Editing a minibinder against a Glycomyces serine protease

The target is a serine protease from Glycomyces: MRKLAAAALGAAALAAMTPAPAHAEPIPVDPGIGSGVGAGFLYLEVDREQGATERAVLACPSGQGHARGEEACIQLTAVDGEIGALEAADGMCTKEHDPVTLKGFGIWEGRFVYYEGDFGNHCEGTLATGGTLFDIAAD

The starting binder is: GKKKKKKKKSKEWKKIKKELKKIKKYIKKFLKKNGLSPEFREAFEPFLDRIIERFIEDDDPEEALEIMQQLAKFLKEMFKNR

Structure prediction before any mutation:
Amino acid sequence: MRKLAAAALGAAALAAMTPAPAHAEPIPVDPGIGSGVGAGFLYLEVDREQGATERAVLACPSGQGHARGEEACIQLTAVDGEIGALEAADGMCTKEHDPVTLKGFGIWEGRFVYYEGDFGNHCEGTLATGGTLFDIAAD
Amino acid sequence: GKKKKKKKKSKEWKKIKKELKKIKKYIKKFLKKNGLSPEFREAFEPFLDRIIERFIEDDDPEEALEIMQQLAKFLKEMFKNR
């Protein structure tokens, strides 16, 4: 089911000869779960002050688990998985006061990532974080 | 949740709780076998627990199991390609 861009690691000719040396020998930093192809797995929440919490997952680069997942993965890859570094998207939101907290937890290229942001409503938070990643409402 | 939904989730939760334990144990062994540091492995366990709690508490326990299976598969594929 998962379509990681493992094909992007297509130096597969090397893999046919021996088990990967990385799994045989620990390294001082976390082993690369990816190798710069934007591999990650995120758990996302839109936590509403007044209402139900919305949840999704996102596996990158395939986009699986998320309705706009391939697009979200492209955005995250550009910022090396740092959700808080996503550039605000253009768009229009009502000024409705419906406070939310956007939360993201996950792994990105062998590094744990965490994000939490408070916003006046879901639309504003979604645009502030790239316009795609937190577009996960269940409706 | 409604009482009827909660009763169904409670029964499936008991079953799924056992499967989640198996998957968590599998992931821990898998990370150790692949040479991940003790520090990373210790940080990874609370991360798994946080996902499980948040997904199950307000949602279908079968979905939590599916997500953990997808995570295990994701990790397996990542190290298989290395």
């Amino acid at each position: 089911m998962r379509k990681l861009a493992a094909a992007a690691l297509g130096a597969a000719a090397l893999a046919a000869m021996t088990p990967a040396p990385a799994h045989a020998e620990p390294i001082p930093v976390d082993p690369g779960i990816g190798s710069g192809v934007g591999a990650g797995f995120l758990y996302l929440e839109v936590d509403r002050e007044q209402g139900a919490t919305e949840r999704a997952v996102l596996a990158c680069p395939s986009g699986q688990g998320h309705a706009r997942g391939e697009e979200a993965c492209i955005q995250l890859t550009a910022v090396d998985g740092e959700i808080g570094a996503l550039e605000a998207a253009d768009g229009m939101c009502t000024k409705e006061h419906d406070p939310v907290t956007l939360k993201g937890f996950g792994i990105w290229e062998g590094r744990f990532v965490y994000y939490e942001g408070d916003f006046g409503n879901h639309c504003e938070g979604t645009l502030a974080t790239g316009g795609t990643l937190f577009d996960i409402a269940a409706d | 949740g409604k009482k009827k939904k909660k009763k169904k989730k409670s029964k499936e939760w008991k079953k799924i709780k056992k499967e989640l334990k198996k998957i968590k144990k599998y992931i821990k062994k898998f990370l150790k076998k692949n040479g991940l540091s003790p520090e990373f492995r210790e940080a990874f366990e609370p991360f798994l627990d946080r996902i499980i709690e948040r997904f199950i508490e307000d949602d279908d326990p079968e979905e939590a199991l599916e997500i953990m299976q997808q995570l295990a598969k994701f990790l397996k594929e990542m190290f298989k390609n290395r």

Every structure and outcome here is computed, and none has been measured.

The first candidate, F44→M/F47→V, edits two aromatics in helix 2 of the binder, which has no reliable pose and so no assignable contacts. Is it likely to gain or lose affinity?

Prediction: Likely to lose affinity. No dependable contacts emerge to explain why, and the starting binder remains the best design so far.

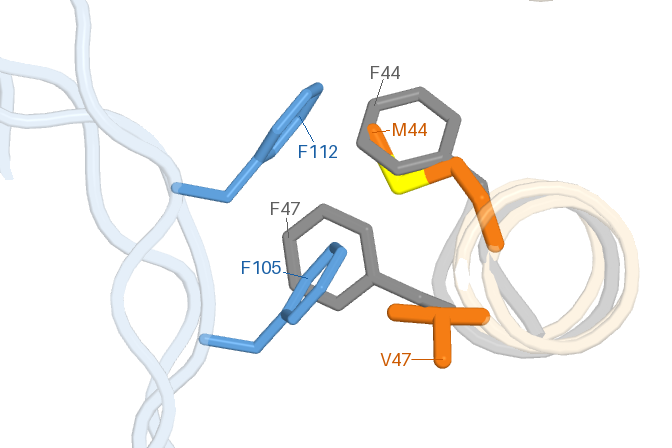
Binder edits F44→M/F47→V near target F105 and F112, with the old binder overlaid on the new pose, old side chains gray, new ones orange and target residues blue. Each close-up shows one of several predicted models, with close polar atoms joined by dashes; the description keeps to bonds found in a majority of the models.

R54→Y/Q70→K removes a positive charge from binder helix 2 and adds one to helix 3, at sites without known partners. Would you call this a gain or a loss for binding?

Prediction: Seemingly a loss. The pose is uncertain, and so is the cause.

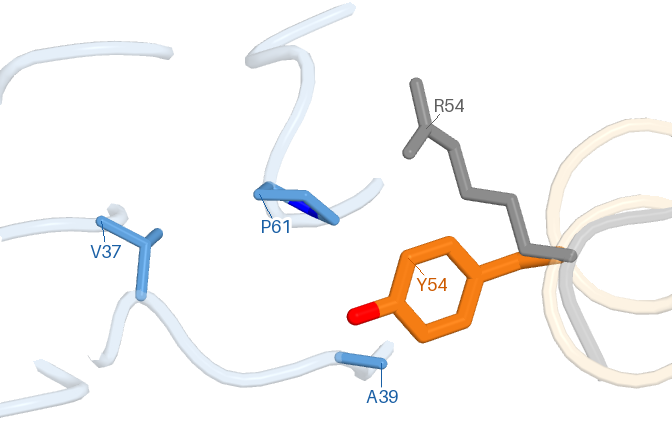
Binder edit R54→Y with target V37, A39 and P61.

F44→V/R50→H shortens two side chains in binder helix 2, neither with established contacts. Does binding get worse or better?

Prediction: Most likely neither. The binder finds no settled position, and the edits are dropped.

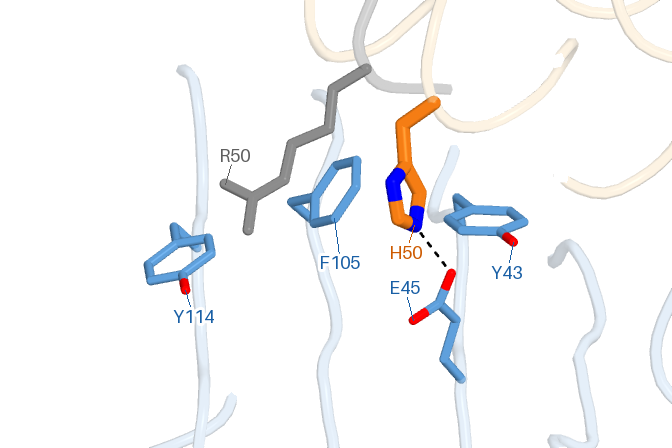
Binder edit R50→H with target Y43, E45, F105 and Y114.

L71→N/F79→W puts a polar amide and a larger ring into binder helix 3, whose placement is unknown. Does it make the binder bind better?

Prediction: No, it binds worse. Without a trustworthy pose, the reason stays open.

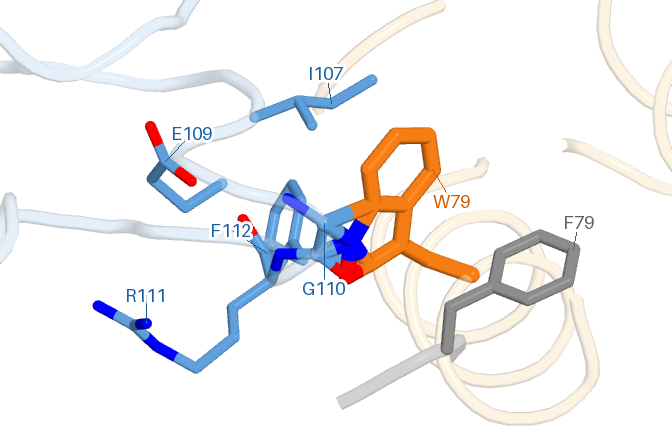
Binder edit F79→W with target I107, E109, R111 and F112.

N34→L/K73→D adds a hydrophobic side chain to binder helix 1 and reverses a charge in helix 3, again without known partners. Is affinity likely to rise or fall?

Prediction: Likely neither; affinity probably holds. The pose remains unresolved, and neither edit is kept.

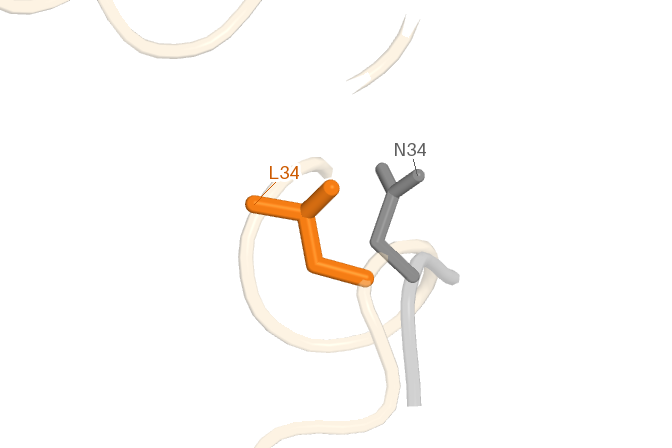
Binder edit N34→L, with no target residue near enough to draw.

L36→Y/F44→M adds a ring to a binder loop and takes one from helix 2, where contacts are undefined. Is that a gain or a loss, in your view?

Prediction: Seemingly a wash. No clear interface forms, and the starting binder stays.

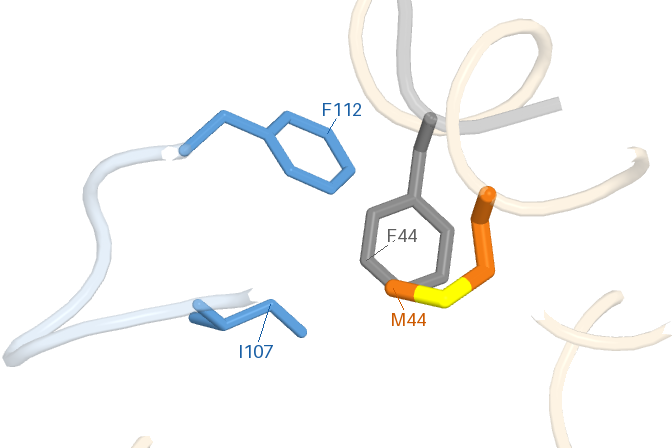
Binder edit F44→M with target I107 and F112.

R50→N/F74→Y neutralizes a charge in binder helix 2 and adds a hydroxyl in helix 3. Neither old residue can be placed on the target. Can you tell whether binding worsens or improves?

Prediction: Most likely neither. Placement is still doubtful, and the pair is set aside.

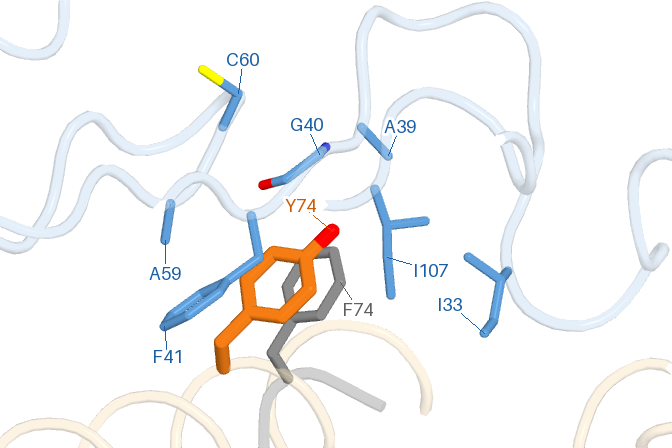
Binder edit F74→Y with target I33, F41, A59 and I107.

F55→L/F74→Y pairs that same tyrosine with the removal of a ring from binder helix 2, also without assigned contacts. Does this help binding?

Prediction: No, binding weakens. The tyrosine is never tried alone, and no reliable contacts account for the loss.

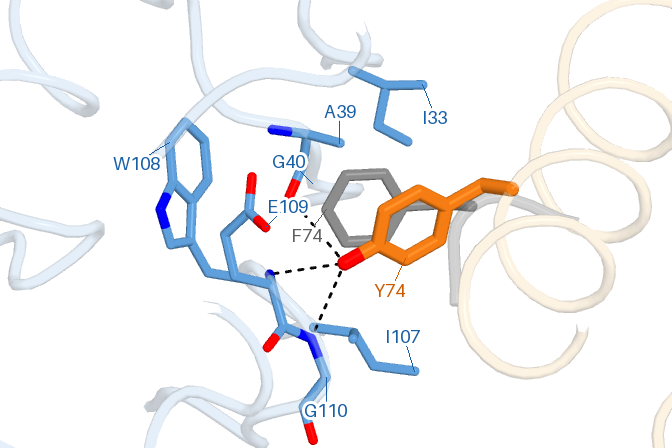
Binder edit F74→Y with target I33, A39, I107 and W108.

A43→S/M78→S swaps nonpolar residues with unknown partners for serines in binder helices 2 and 3. Would you expect it to gain or lose affinity?

Prediction: Affinity probably holds. The pose stays ambiguous, and the starting binder is still the best design so far.

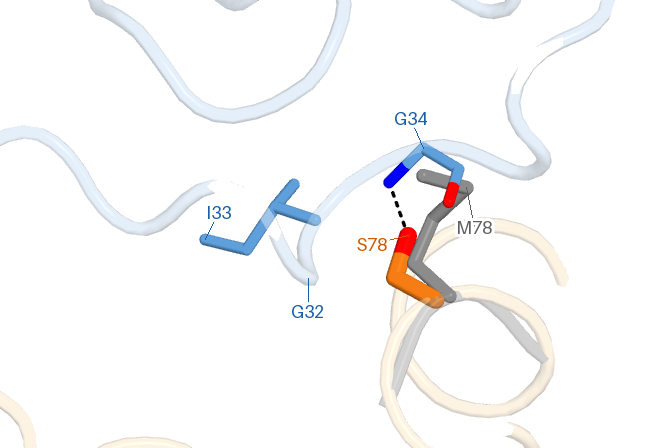
Binder edit M78→S with target G32, I33 and G34.

P46→K/I67→V replaces a proline in binder helix 2 and trims a side chain in helix 3, neither with defined contacts. Is it a gain or a loss?

Prediction: Seemingly a gain, and both edits carry forward. The binder now takes a definite pose, with its V67 against target V57 and its K46 grazing target E25. Proline disrupts helical hydrogen bonding, so removing it may steady helix 2, though either edit could be responsible.

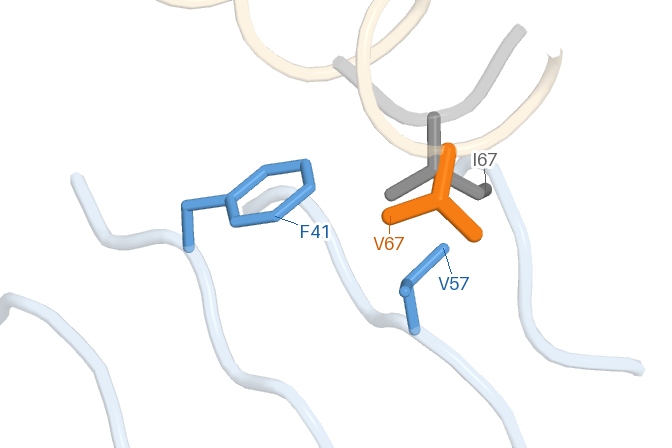
Binder edit I67→V with target F41 and V57.

L36→A/F74→L shrinks two binder residues: loop residue L36, which lies against target D30, G32 and I33, and F74 in helix 3, which meets target G40 and F41. Does binding get worse or better?

Prediction: Much better, most likely, making this the best design so far. Binder A36 only brushes target D30, while binder L74 settles against target V57, A59, Q64 and G65. The pose shifts, giving up some contacts but bringing binder F44 onto target F41 and binder F47 onto target L42 and Y43. Less bulk plausibly lets the helices seat on the target's strands.

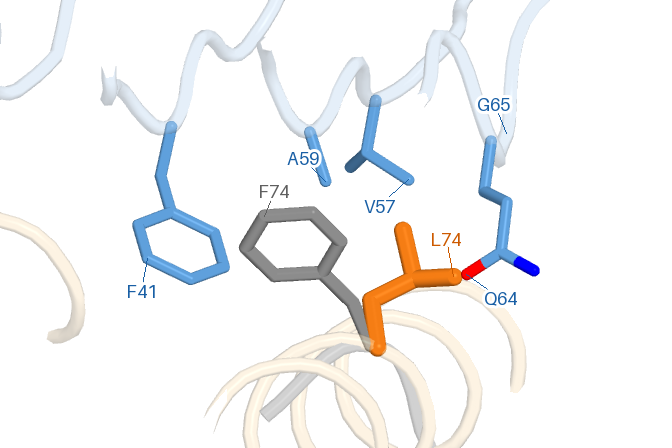
Binder edit F74→L with target F41, V57, A59, Q64 and G65.

R50→H/L74→F changes binder R50, which rests on target F105, F112 and Y114, and replaces the leucine beside target V57 and A59. Does the binder bind better?

Prediction: No, it binds far worse. Binder H50 keeps only target F105, and binder F74 meets target A39, G40, F41 and I107. The pose shifts, taking binder F44 and F47 off target F41. The restored ring is the likelier culprit, since this partly reverses the previous shift.

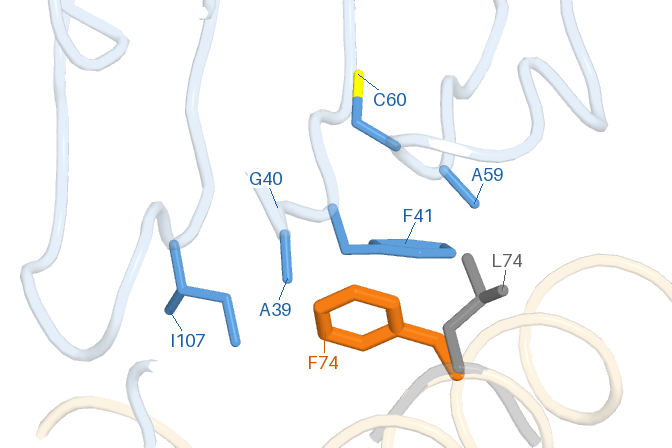
Binder edit L74→F with target A39, G40, F41 and I107.

In R54→H/L71→F, binder R54 starts out salt-bridged to target E45, touching target F105 and near the like charge of target K103. Binder L71 has no steady partner. Is affinity likely to rise or fall?

Prediction: Likely to rise, and both edits stay. Binder H54 lies against target Y43 and F105 and hydrogen-bonds to target E45. Binder F71 covers target F41, L42, Y43 and V57, although binder F47 and I51 lose some contact there. Filling this hydrophobic patch and easing charge repulsion may both help.

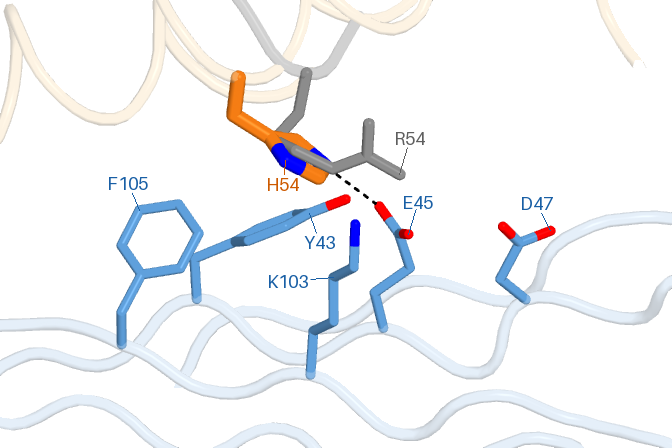
Binder edit R54→H with target Y43, E45, K103 and F105.

E39→I/F79→Q alters binder E39 in helix 2, which skims target I33, and binder F79 in helix 3, which leans on target V29. Would you judge it a gain or a loss?

Prediction: Seemingly a loss. Neither new residue holds a steady contact. Binder I51 reaches target Y43 and binder M78 reaches target A59, but these may not repay the lost hydrophobic contact with the target's loop.

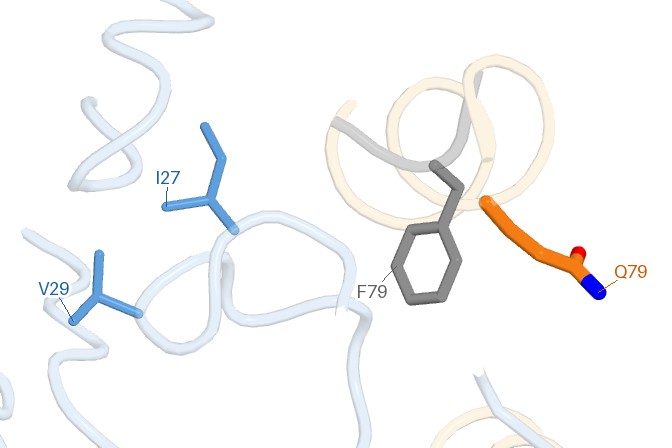
Binder edit F79→Q with target I27 and V29.

F47→T/R82→I changes binder F47, which sits on target F41, F105 and G106, and the binder's terminal R82, which lightly touches target I27, P28 and V29. Does binding worsen or improve?

Prediction: Far worse, most likely. Binder T47 touches target G106 and hydrogen-bonds to its backbone, while binder I82 has no stable partner. Binder S37 also loses a backbone hydrogen bond with target D30. A small polar side chain probably cannot replace a ring between two target aromatics.

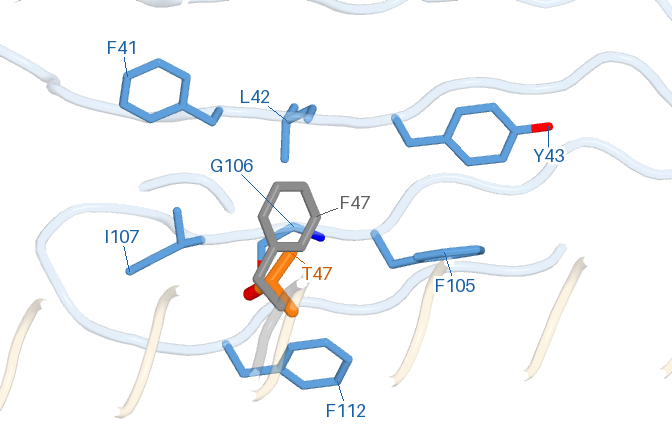
Binder edit F47→T with target F41, F105 and G106.

E42→K/R50→H edits binder helix 2, where E42 has no steady contact and R50 lies along target F105 and Y114. Does it improve binding?

Prediction: Yes, binding goes up, and both edits are kept. Binder K42 has no steady contact either, and binder H50 retains only target F105, so the contacts do not explain the gain. Histidine's success in this pairing does support suspecting L74→F in the earlier loss.

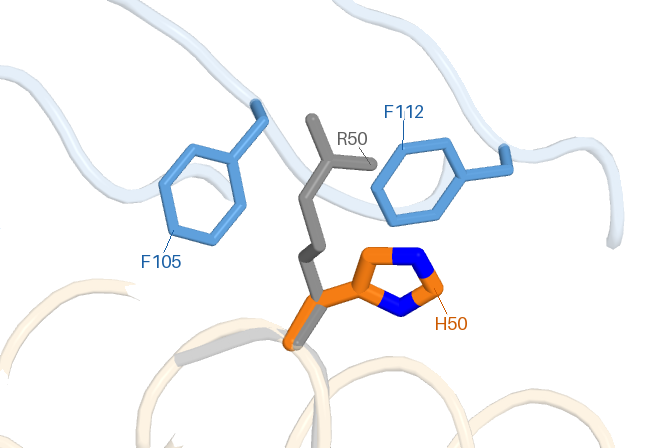
Binder edit R50→H with target F105 and F112.

A36→L/A43→E enlarges two binder alanines, A36 just touching target D30 and A43 just touching target I107 and G110. Is it likely to gain or lose affinity?

Prediction: Likely to lose a great deal. Both replacements make only glancing contacts. Binder F40 and F47 gain target G110 and F112, respectively, but target D30 loses its backbone hydrogen bond with binder S37 and its contact with binder F40. Added bulk, or charge beside a nonpolar surface, may unseat this end of the binder.

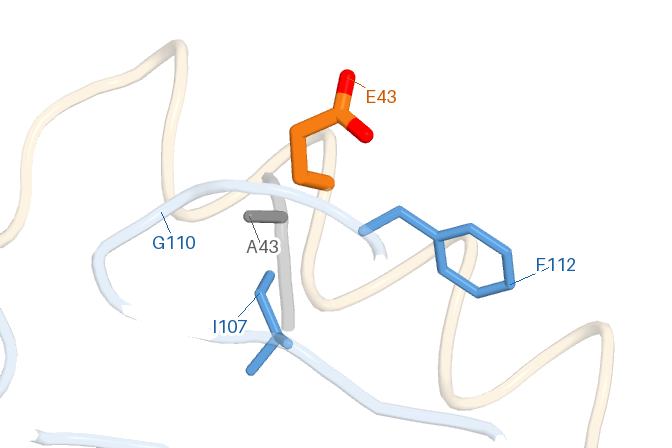
Binder edit A43→E with target I107, G110 and F112.

D59→E/E63→V lengthens binder loop residue D59, which has no steady partner, and replaces E63 in binder helix 3, which forms a salt bridge with target R55. Is this a gain or a loss?

Prediction: Seemingly a large loss. Binder V63 still touches target R55 but cannot pair with its charge, and binder E59 gains no contact. The missing salt bridge is the likeliest cause.

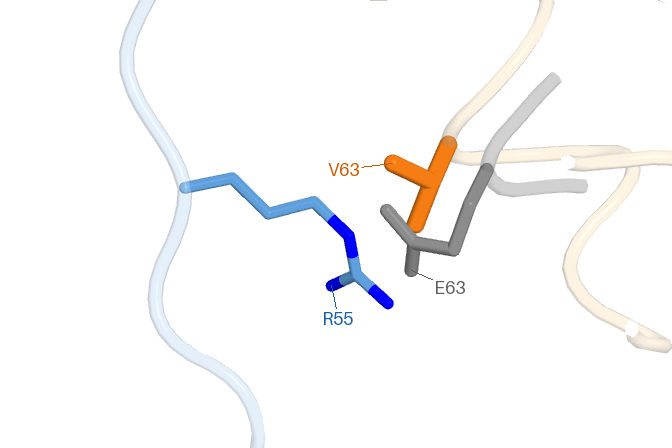
Binder edit E63→V with target R55.

The best design overall carries L36→A/E42→K/P46→K/R50→H/R54→H/I67→V/L71→F/F74→L. It has a confidently modelled interface and is predicted to bind far better than the start.

Its sequence is: GKKKKKKKKSKEWKKIKKELKKIKKYIKKFLKKNGASPEFRKAFEKFLDHIIEHFIEDDDPEEALEVMQQFAKLLKEMFKNR

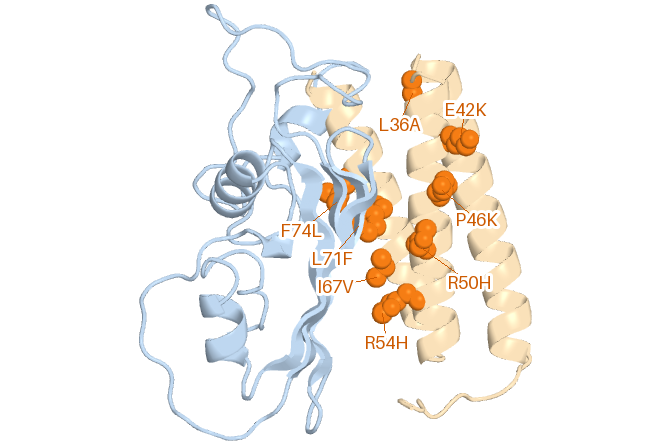
The final complex, with the target pale blue, the binder pale orange and side chains that differ from the start as orange spheres.

The predictions favor a hydrophobic binder face over the strands bearing target F41, Y43, V57, F105 and I107. Aromatics at binder positions 44, 47 and 71 gather around target F41, supported by the smaller V67 and L74 of the binder and a helix 2 without proline at 46. Binder F40 and F79 add nonpolar contact with the target loop from V29 to P31. Around this core, they favor matched polar partners: binder S37 with target D30, binder H54 with target E45, and the acidic binder D60 and E63 with target R55.

Because the edits come in pairs, single-position preferences remain inferences. On the binder, the predictions favor keeping 36 and 43 small, and avoiding phenylalanine at 74, polar replacements for the rings at 47 and 79, and loss of the negative charge at 63.